Editing an antibody Fv against a ParB family partition protein

The target is a ParB/RepB/Spo0J family partition protein from Gammaproteobacteria, possibly a single domain of it.

Target sequence: MSEEEIAAAFFVSVQVVKQRLRLASVSPALLDIYADDGMSLDQLMAFAVNPDHERQQQVWQAVQRSHNKEPYYIRRLLTE

Starting Fv: VH: EVQLVESGGGLVQPGGSLRLSCAASGFTVSKSIMSWVRQAPGKGLEWVATITPNDGNTYYLDSVKGRFTISRDSSKNTLYLQMNSLRAEDTAVYYCAPDPHIPNAYWGQGTLVTVSS VL: DIQMTQSPSSLSASVGDRVTITCKASQNIYISVAWYQQKPGKAPKTLIYLANSLQTGVPSRFSGSGSGTDFTLTISSLQPEDFATYFCLQNLISPATFGQGTKVEIK

The predicted pose of the binder on its target:
Amino acid sequence: MSEEEIAAAFFVSVQVVKQRLRLASVSPALLDIYADDGMSLDQLMAFAVNPDHERQQQVWQAVQRSHNKEPYYIRRLLTE
Amino acid sequence: EVQLVESGGGLVQPGGSLRLSCAASGFTVSKSIMSWVRQAPGKGLEWVATITPNDGNTYYLDSVKGRFTISRDSSKNTLYLQMNSLRAEDTAVYYCAPDPHIPNAYWGQGTLVTVSS
Amino acid sequence: DIQMTQSPSSLSASVGDRVTITCKASQNIYISVAWYQQKPGKAPKTLIYLANSLQTGVPSRFSGSGSGTDFTLTISSLQPEDFATYFCLQNLISPATFGQGTKVEIK
Repeated sequence: MSEEEIAAAFFVSVQVVKQRLRLASVSPALLDIYADDGMSLDQLMAFAVNPDHERQQQVWQAVQRSHNKEPYYIRRLLTE
Repeated sequence: EVQLVESGGGLVQPGGSLRLSCAASGFTVSKSIMSWVRQAPGKGLEWVATITPNDGNTYYLDSVKGRFTISRDSSKNTLYLQMNSLRAEDTAVYYCAPDPHIPNAYWGQGTLVTVSS
Repeated sequence: DIQMTQSPSSLSASVGDRVTITCKASQNIYISVAWYQQKPGKAPKTLIYLANSLQTGVPSRFSGSGSGTDFTLTISSLQPEDFATYFCLQNLISPATFGQGTKVEIK
């Protein structure tokens, strides 16, 4: 089923469908942190660039000790 | 064009205080990771303090913690370093250093702080 | 704290030479390394950030590589204006730490 077909079936935009599908690649532990306001949506979406949940969690722990917590930095740590 | 201009250095006795300023243009200080880095005469570079964008969290070199305070004023687009209880080992040129990720962001030319009796 | 060990401490090279400078981190810092150039009497200038990203306005003869603990700055063809001291910085974990510097002298 294409992204357009899913969007039509659920009466939402293609952009909402794309965002939700990317979030499926994010570790449940990080989704819980986001749900508790522990990070911004832009930070959360940065983790989606690499579906390796162990790597995602390691990078989050490193970023917590870091001066830099920006989405661009998270992406680069995950995609080097 | 990005520019950083430090000021406020000078000669001060041990135990004294100085406030360094770093006036920025070409980017927004409050949206950037900003640091103070110092260099003692003839020595290498030493990180001193950082302030982060948005949340404004601050981080300090252990030897200056409790004596130095990094801050910013968004209305003046200026970074500050308040230095109290100064010691001889604080003698250095102090640079305002932007996050290396910022395009065309050059360090300022520095301001000399000399702590001597 | 993370220690950055730079080598060599100094080197002499001729115009046109390929120059390599290394930094070794005492623990994994991913790609959180920046490289700076400092000419005598001047402020440092950013060359490389995130291990291998060339800063705007920096000549393409400069490049960075490495990840984890071992990092390299390379000057592919040394020019007279490259006489300077070079520093690496780790900026993953507080306190941020510099290498001790590498002085590059033109023969």

The site combines a helical surface, including A62, R65, Y72, Y73, R76 and L77, with the loop residues S66, H67, N68 and E80. Target residues carry no prefix, while H: and L: mark the binder's heavy and light chains. Numbering is sequential along each chain and follows no antibody scheme.

At the start, the heavy chain gathers around H67 and N68 and reaches Y72 through CDR-H3. The light chain covers Y73, R76, L77 and E80, with CDR-L3 running along R65 to H67. Each step edits the parent, meaning the best design so far. Every structure and binding outcome here comes from computational prediction, and none is measured.

1. The edit is H:H101N in CDR-H3, where the histidine rests against Y72. Should the binder carry it, its predicted affinity for the target falls, and the parent stays. The variant cannot be placed reliably on the target, so its contacts are unknown. Losing a ring beside Y72 may matter in this background.

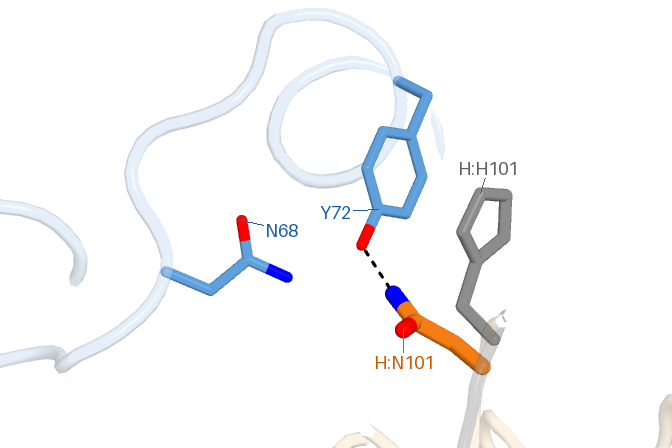
H:H101N, with the old side chain in gray, the new one in orange, and target residues N68 and Y72 in blue. Throughout, dashed lines are the polar contacts of just the one model drawn; the text follows the consensus of the predictions, so the two can differ.

2. In CDR-L1, L:I31 lies against R76 and E80. L:I31F: a worse binder by prediction, and not kept. Phenylalanine reaches the same residues, but L:I93 loses its contact with R65. The ring finds no new partner, and its bulk may shift how the light chain sits.

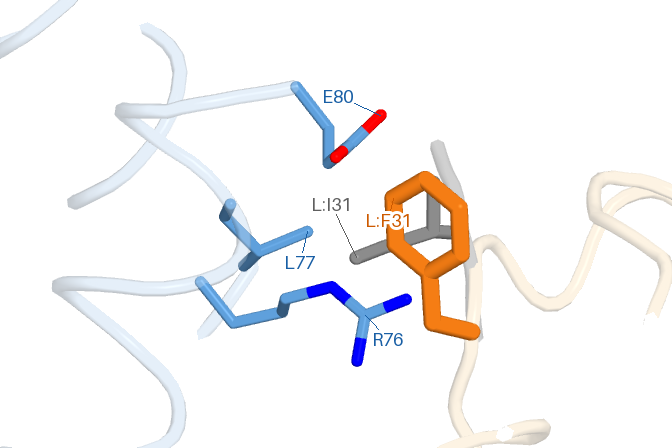
L:I31F beside target residues R76, L77 and E80.

3. L:A96P changes a CDR-L3 alanine that only grazes H67. So, the variant versus the parent: the variant is predicted to bind tighter, and becomes the parent. Proline packs against H67, and the backbone of L:S94 gains a hydrogen bond to the backbone of R65, although H:T52 loses touch with H67. The proline ring probably both fills space beside the histidine and stiffens the loop in a shape suited to backbone pairing.

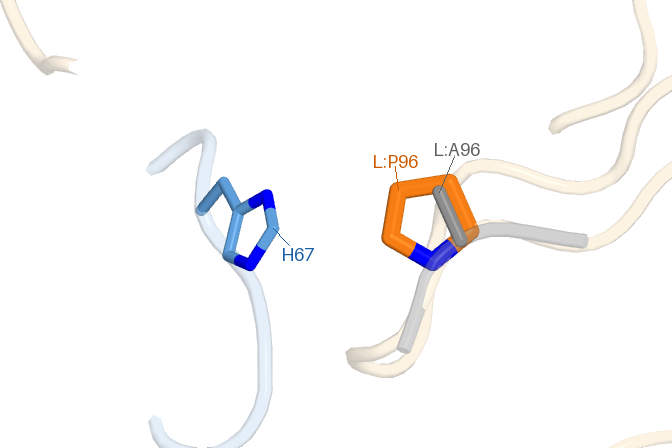
L:A96P beside target residue H67.

4. This step combines L:I31T + L:S53W + L:L92G. In the parent, L:I31 contacts R76 and E80, L:S53 in CDR-L2 brushes R76, and L:L92 in CDR-L3 sits against A62 and Y73 with a backbone hydrogen bond to S66. With all three edits, expected affinity drops sharply, and the set is discarded. No dependable binding geometry emerges. Lost nonpolar surface, a looser loop or a crowding tryptophan could each be responsible, and the step cannot separate them.

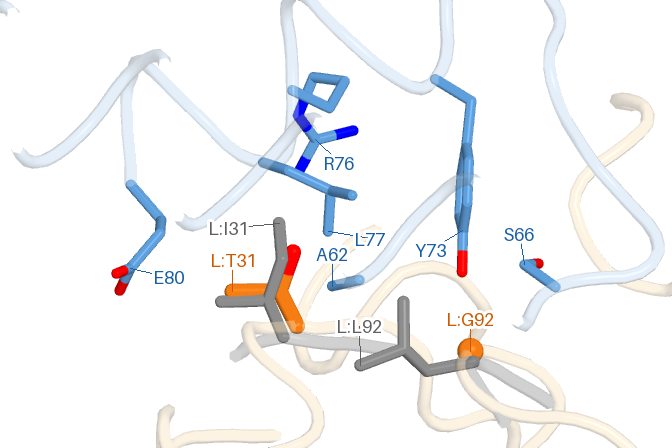
L:L92G and L:I31T, overlaid on the parent's pose, with target residues A62, S66, Y73, R76, L77 and E80.

5. The hydroxyl-bearing L:S32 in CDR-L1 hydrogen-bonds to Y73. L:S32K: a far worse binder in the prediction, so serine stays. The modelled complex is too uncertain to read contacts from. A long, charged side chain plausibly does not fit where a small one meets the tyrosine.

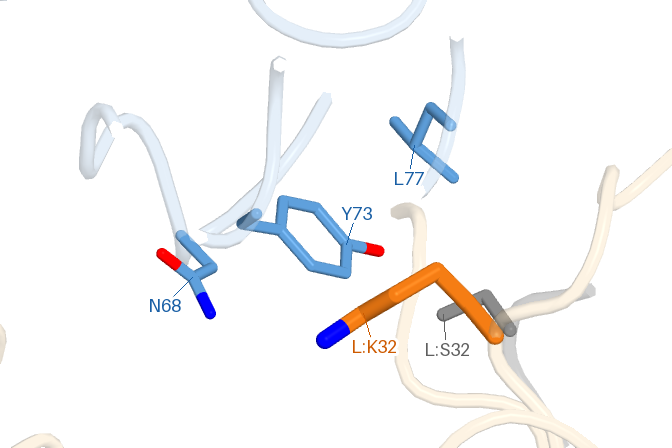
L:S32K, overlaid on the parent's pose, with target residues N68, Y73 and L77.

6. L:S94I replaces a CDR-L3 serine that touches and hydrogen-bonds to H67 while pairing its backbone with that of R65. Variant versus parent: the two are predicted to bind about the same, and the parent stays. Isoleucine keeps the backbone bond and lies along R65, S66 and H67, but gives up the hydrogen bond to H67. Elsewhere, H:I33 gains contact with H67 and H:H101 loses a hydrogen bond to Y72. Broader packing seems to offset the lost polar contacts.

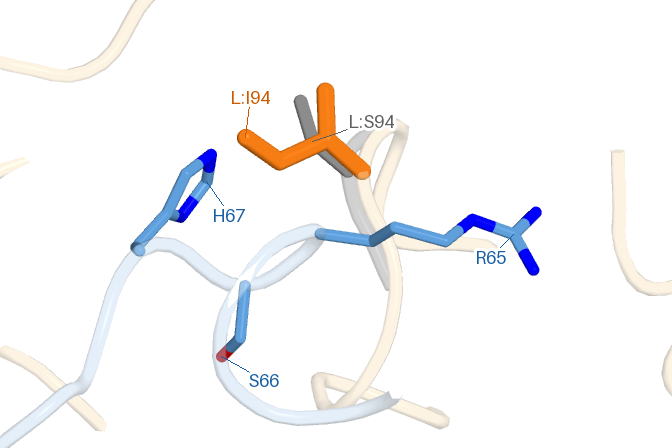
L:S94I beside target residues R65, S66 and H67.

7. H:H101N is now made in a parent whose histidine both packs against Y72 and hydrogen-bonds to it. Should this binder carry the edit, its computed affinity rises, and the edit is carried forward. Asparagine keeps the packing without the hydrogen bond, so the contacts do not explain the gain. The only sequence difference from step 1 is L:A96P, which may steady the complex enough to change what suits this position.

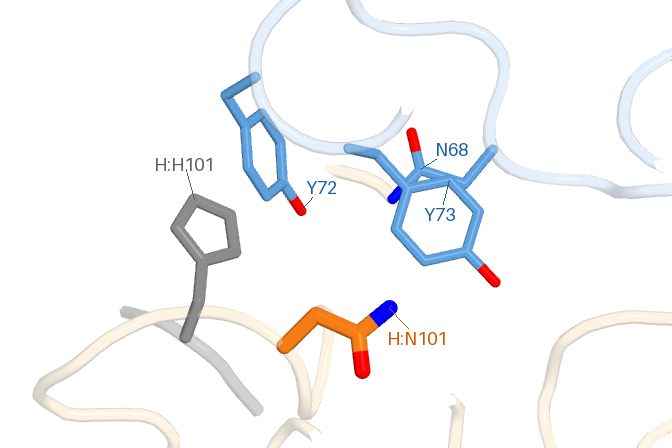
H:H101N beside target residues N68, Y72 and Y73.

8. L:S32 still makes its hydrogen bond to Y73. L:S32R: a much poorer predicted binder, which is set aside. As with lysine, the Fv finds no convincing placement. Both results suggest that there is little room here, although size and positive charge are not tested separately.

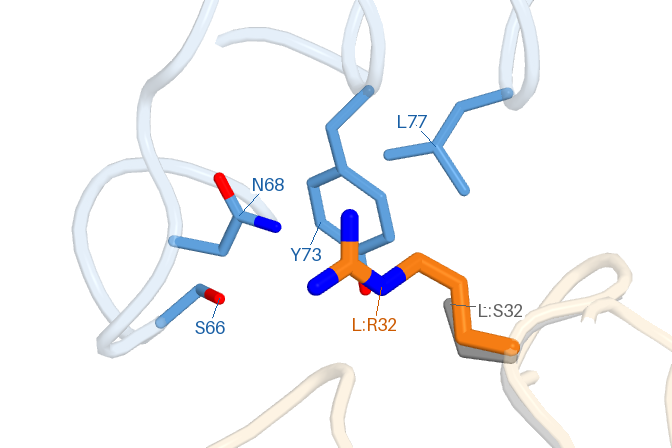
L:S32R, overlaid on the parent's pose, with target residues S66, N68, Y73 and L77.

9. L:Y30K replaces a CDR-L1 tyrosine that leans on V59 and L77. Should the binder carry this lysine, its modelled affinity falls steeply, and the parent is retained. The predicted arrangement is too unreliable to assign new contacts. Valine and leucine form a nonpolar patch that probably suits a charged group poorly, and nearby target arginines may add repulsion.

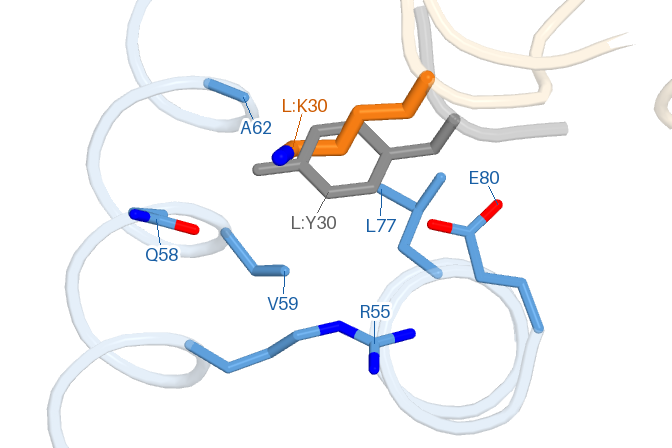
L:Y30K with target residues R55, Q58, V59, A62, L77 and E80.

10. In CDR-H3, H:D99 hydrogen-bonds to Y72. H:D99Y: a better binder by prediction, and the new parent. Tyrosine gives up that bond and settles against N68, while H:I33 gains contact with H67. Fuller coverage of the target loop appears to be worth more than the aspartate's bond, and removing a charge may also make it easier to shed water at the interface.

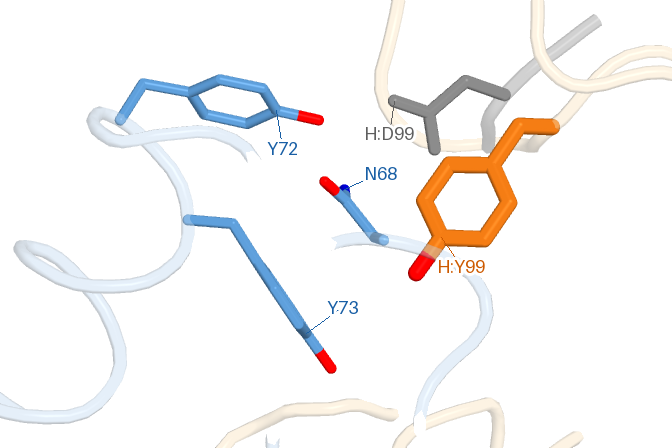
H:D99Y beside target residues N68, Y72 and Y73.

11. H:I102T alters a CDR-H3 residue with no consistent target contact. So, variant against parent: the variant is expected to bind more weakly, and isoleucine stays. Threonine only skims Y72, and the contacts of H:I33 with H67 and H:Y99 with N68 disappear. The isoleucine may support the loop shape that positions those other residues.

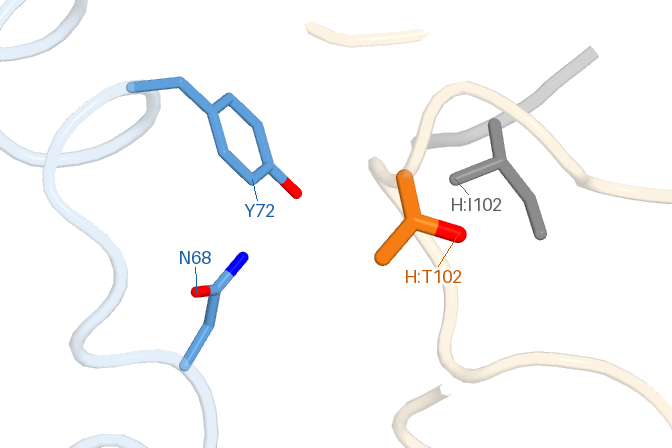
H:I102T with target residues N68 and Y72.

12. L:S94I is made again, now alongside H:N101 and H:Y99. The serine still pairs with the R65 backbone and both touches and hydrogen-bonds to H67. Set against the parent, the variant is computed to bind about equally, and is not adopted. Isoleucine again keeps the backbone bond and spreads over R65, S66 and H67, while the hydrogen bonds to H67 from this position and from H:T50 are lost. This looks like another even exchange of polar contact for packing.

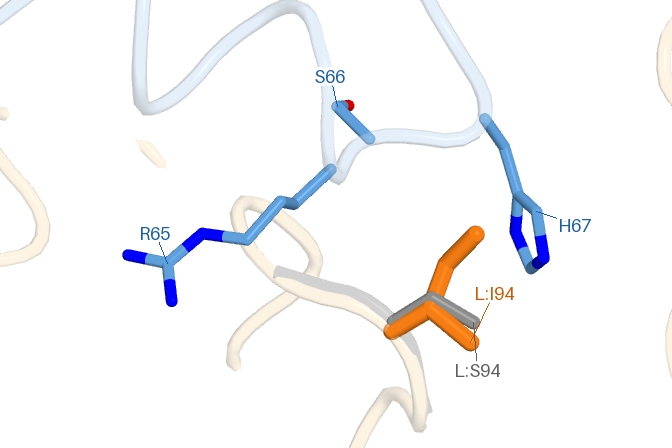
L:S94I with target residues R65, S66 and H67.

13. L:L92F replaces a leucine that now fits against A62, Y73 and L77 and bonds through its backbone to S66. Should the binder carry phenylalanine here, its predicted affinity declines, so leucine stays. The ring retains A62 and L77, and the backbone bond survives, but the Y73 contact goes and L:I93 comes away from A62. A flat ring seems to match this space less well than a branched side chain.

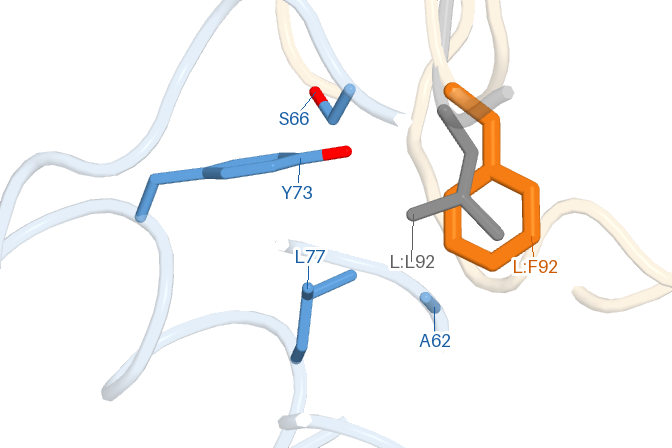
L:L92F beside target residues A62, S66, Y73 and L77.

14. In CDR-H1, H:I33 covers H67 and N68. H:I33S: a far weaker binder as modelled, and not kept. Serine hardly reaches H67 and loses N68. H:Y99 picks up contact with H67, apparently without making up the difference. The isoleucine's nonpolar bulk likely forms an important wall beside the target loop.

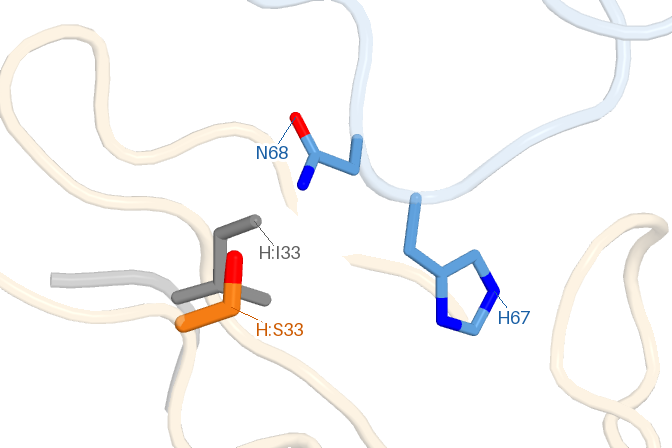
H:I33S beside target residues H67 and N68.

15. L:L92Y returns to the leucine that contacts A62, Y73 and L77 and has a backbone bond to S66. Variant versus parent: the variant is predicted to bind much more weakly, and is dropped. Like phenylalanine, tyrosine loses Y73 and keeps the rest. L:Y30 also trades its packing against V59 for a hydrogen bond to Q58. Both aromatics seem to fit poorly, and the added hydroxyl may cost more by crowding a largely nonpolar space.

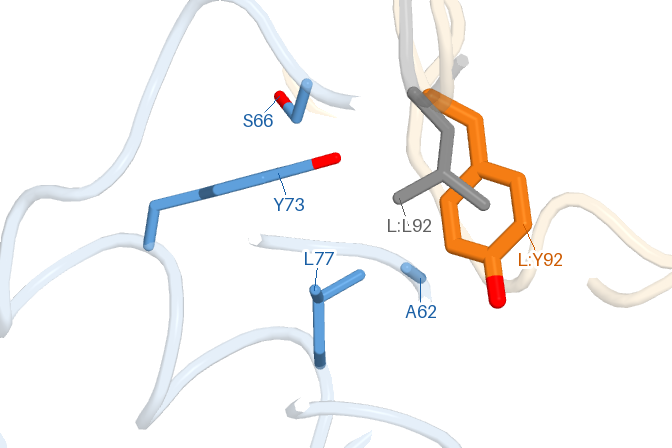
L:L92Y beside target residues A62, S66, Y73 and L77.

16. H:Y59L changes a CDR-H2 tyrosine that flanks H67. With leucine in its place, expected affinity falls a long way, and the parent stands. Leucine still touches H67, but L:S94 no longer packs there and L:I93 loses A62. The broad aromatic side chain may hold the histidine in a position that also seats CDR-L3, which contact alone does not ensure.

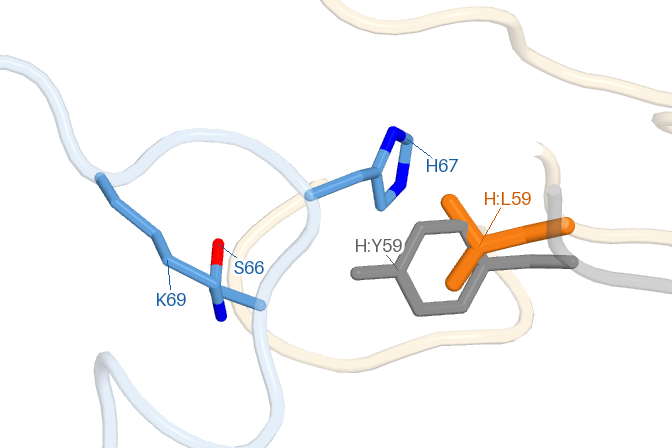
H:Y59L with target residues S66, H67 and K69.

17. This step combines H:N101H + L:Y30I + L:S94I. In the parent, H:N101 touches and hydrogen-bonds to Y72, and L:Y30 lies across R55, V59 and L77. L:S94 pairs with the R65 backbone and both touches and hydrogen-bonds to H67. The three edits together: a better predicted binder, and all are kept. The restored H:H101 hydrogen-bonds to Y72 and packs against Y73, L:I30 contacts only L77, and L:I94 keeps the backbone bond while covering R65, S66 and H67. L:S53 gains a hydrogen bond to R76, and H:T50 loses its bond to H67. No single edit can take the credit. L:S94I alone is neutral in steps 6 and 12, so the gain may come from the other edits or from the combination.

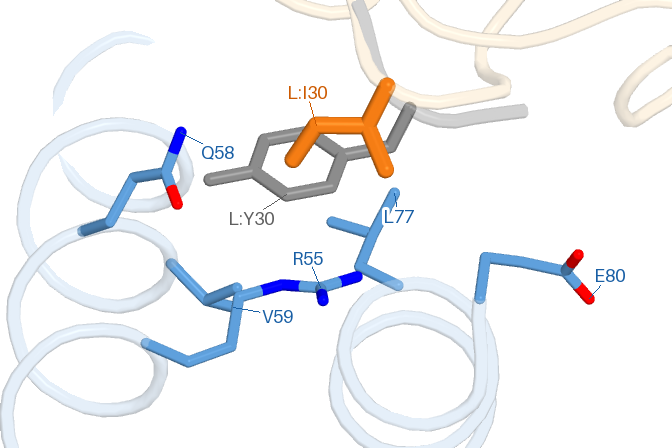
L:Y30I with target residues R55, Q58, V59, L77 and E80.

The design from step 17 is the best overall. It has a confidently modelled interface and is predicted to bind far better than the starting Fv. Its net edits are H:D99Y + L:Y30I + L:S94I + L:A96P, since heavy position 101 ends as histidine again.

Final Fv: VH: EVQLVESGGGLVQPGGSLRLSCAASGFTVSKSIMSWVRQAPGKGLEWVATITPNDGNTYYLDSVKGRFTISRDSSKNTLYLQMNSLRAEDTAVYYCAPYPHIPNAYWGQGTLVTVSS VL: DIQMTQSPSSLSASVGDRVTITCKASQNIIISVAWYQQKPGKAPKTLIYLANSLQTGVPSRFSGSGSGTDFTLTISSLQPEDFATYFCLQNLIIPPTFGQGTKVEIK

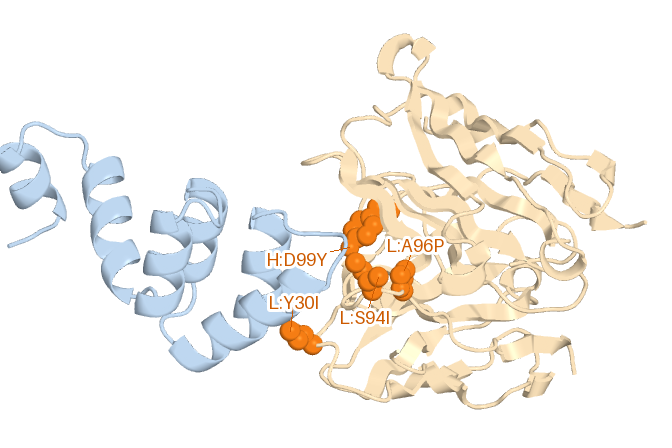
The whole final complex, with the target in pale blue, the binder in pale orange, and side chains that differ from the start as orange spheres.

The predictions favor a binder that encloses the target loop at H67 and N68. That calls for nonpolar bulk at H:I33, an aromatic side chain at H:Y59 and proline at L:P96, with H:W47, H:T50 and H:T52 completing the surround. H:Y99 is preferred over aspartate, and in the final design it both packs against and hydrogen-bonds to N68. CDR-L3 adds backbone hydrogen bonds to R65 and S66, with either serine or isoleucine acceptable at light position 94.

On the helical surface, the predictions favor branched, aliphatic L:L92 against A62, Y73 and L77, small, polar L:S32 at Y73, and L:I31 beside R76 and E80. CDR-L2 supplies hydrogen bonds to R76, though their value is not tested alone. Light position 30 appears to need nonpolar surface facing L77, while the choice between histidine and asparagine at heavy position 101 depends on the rest of the design.

The predictions argue against long, positively charged side chains at light positions 30 and 32, aromatic rings at light positions 31 and 92, and smaller replacements for H:I33 or H:Y59. They also favor keeping H:I102, which seems to support the interface without steadily touching the target.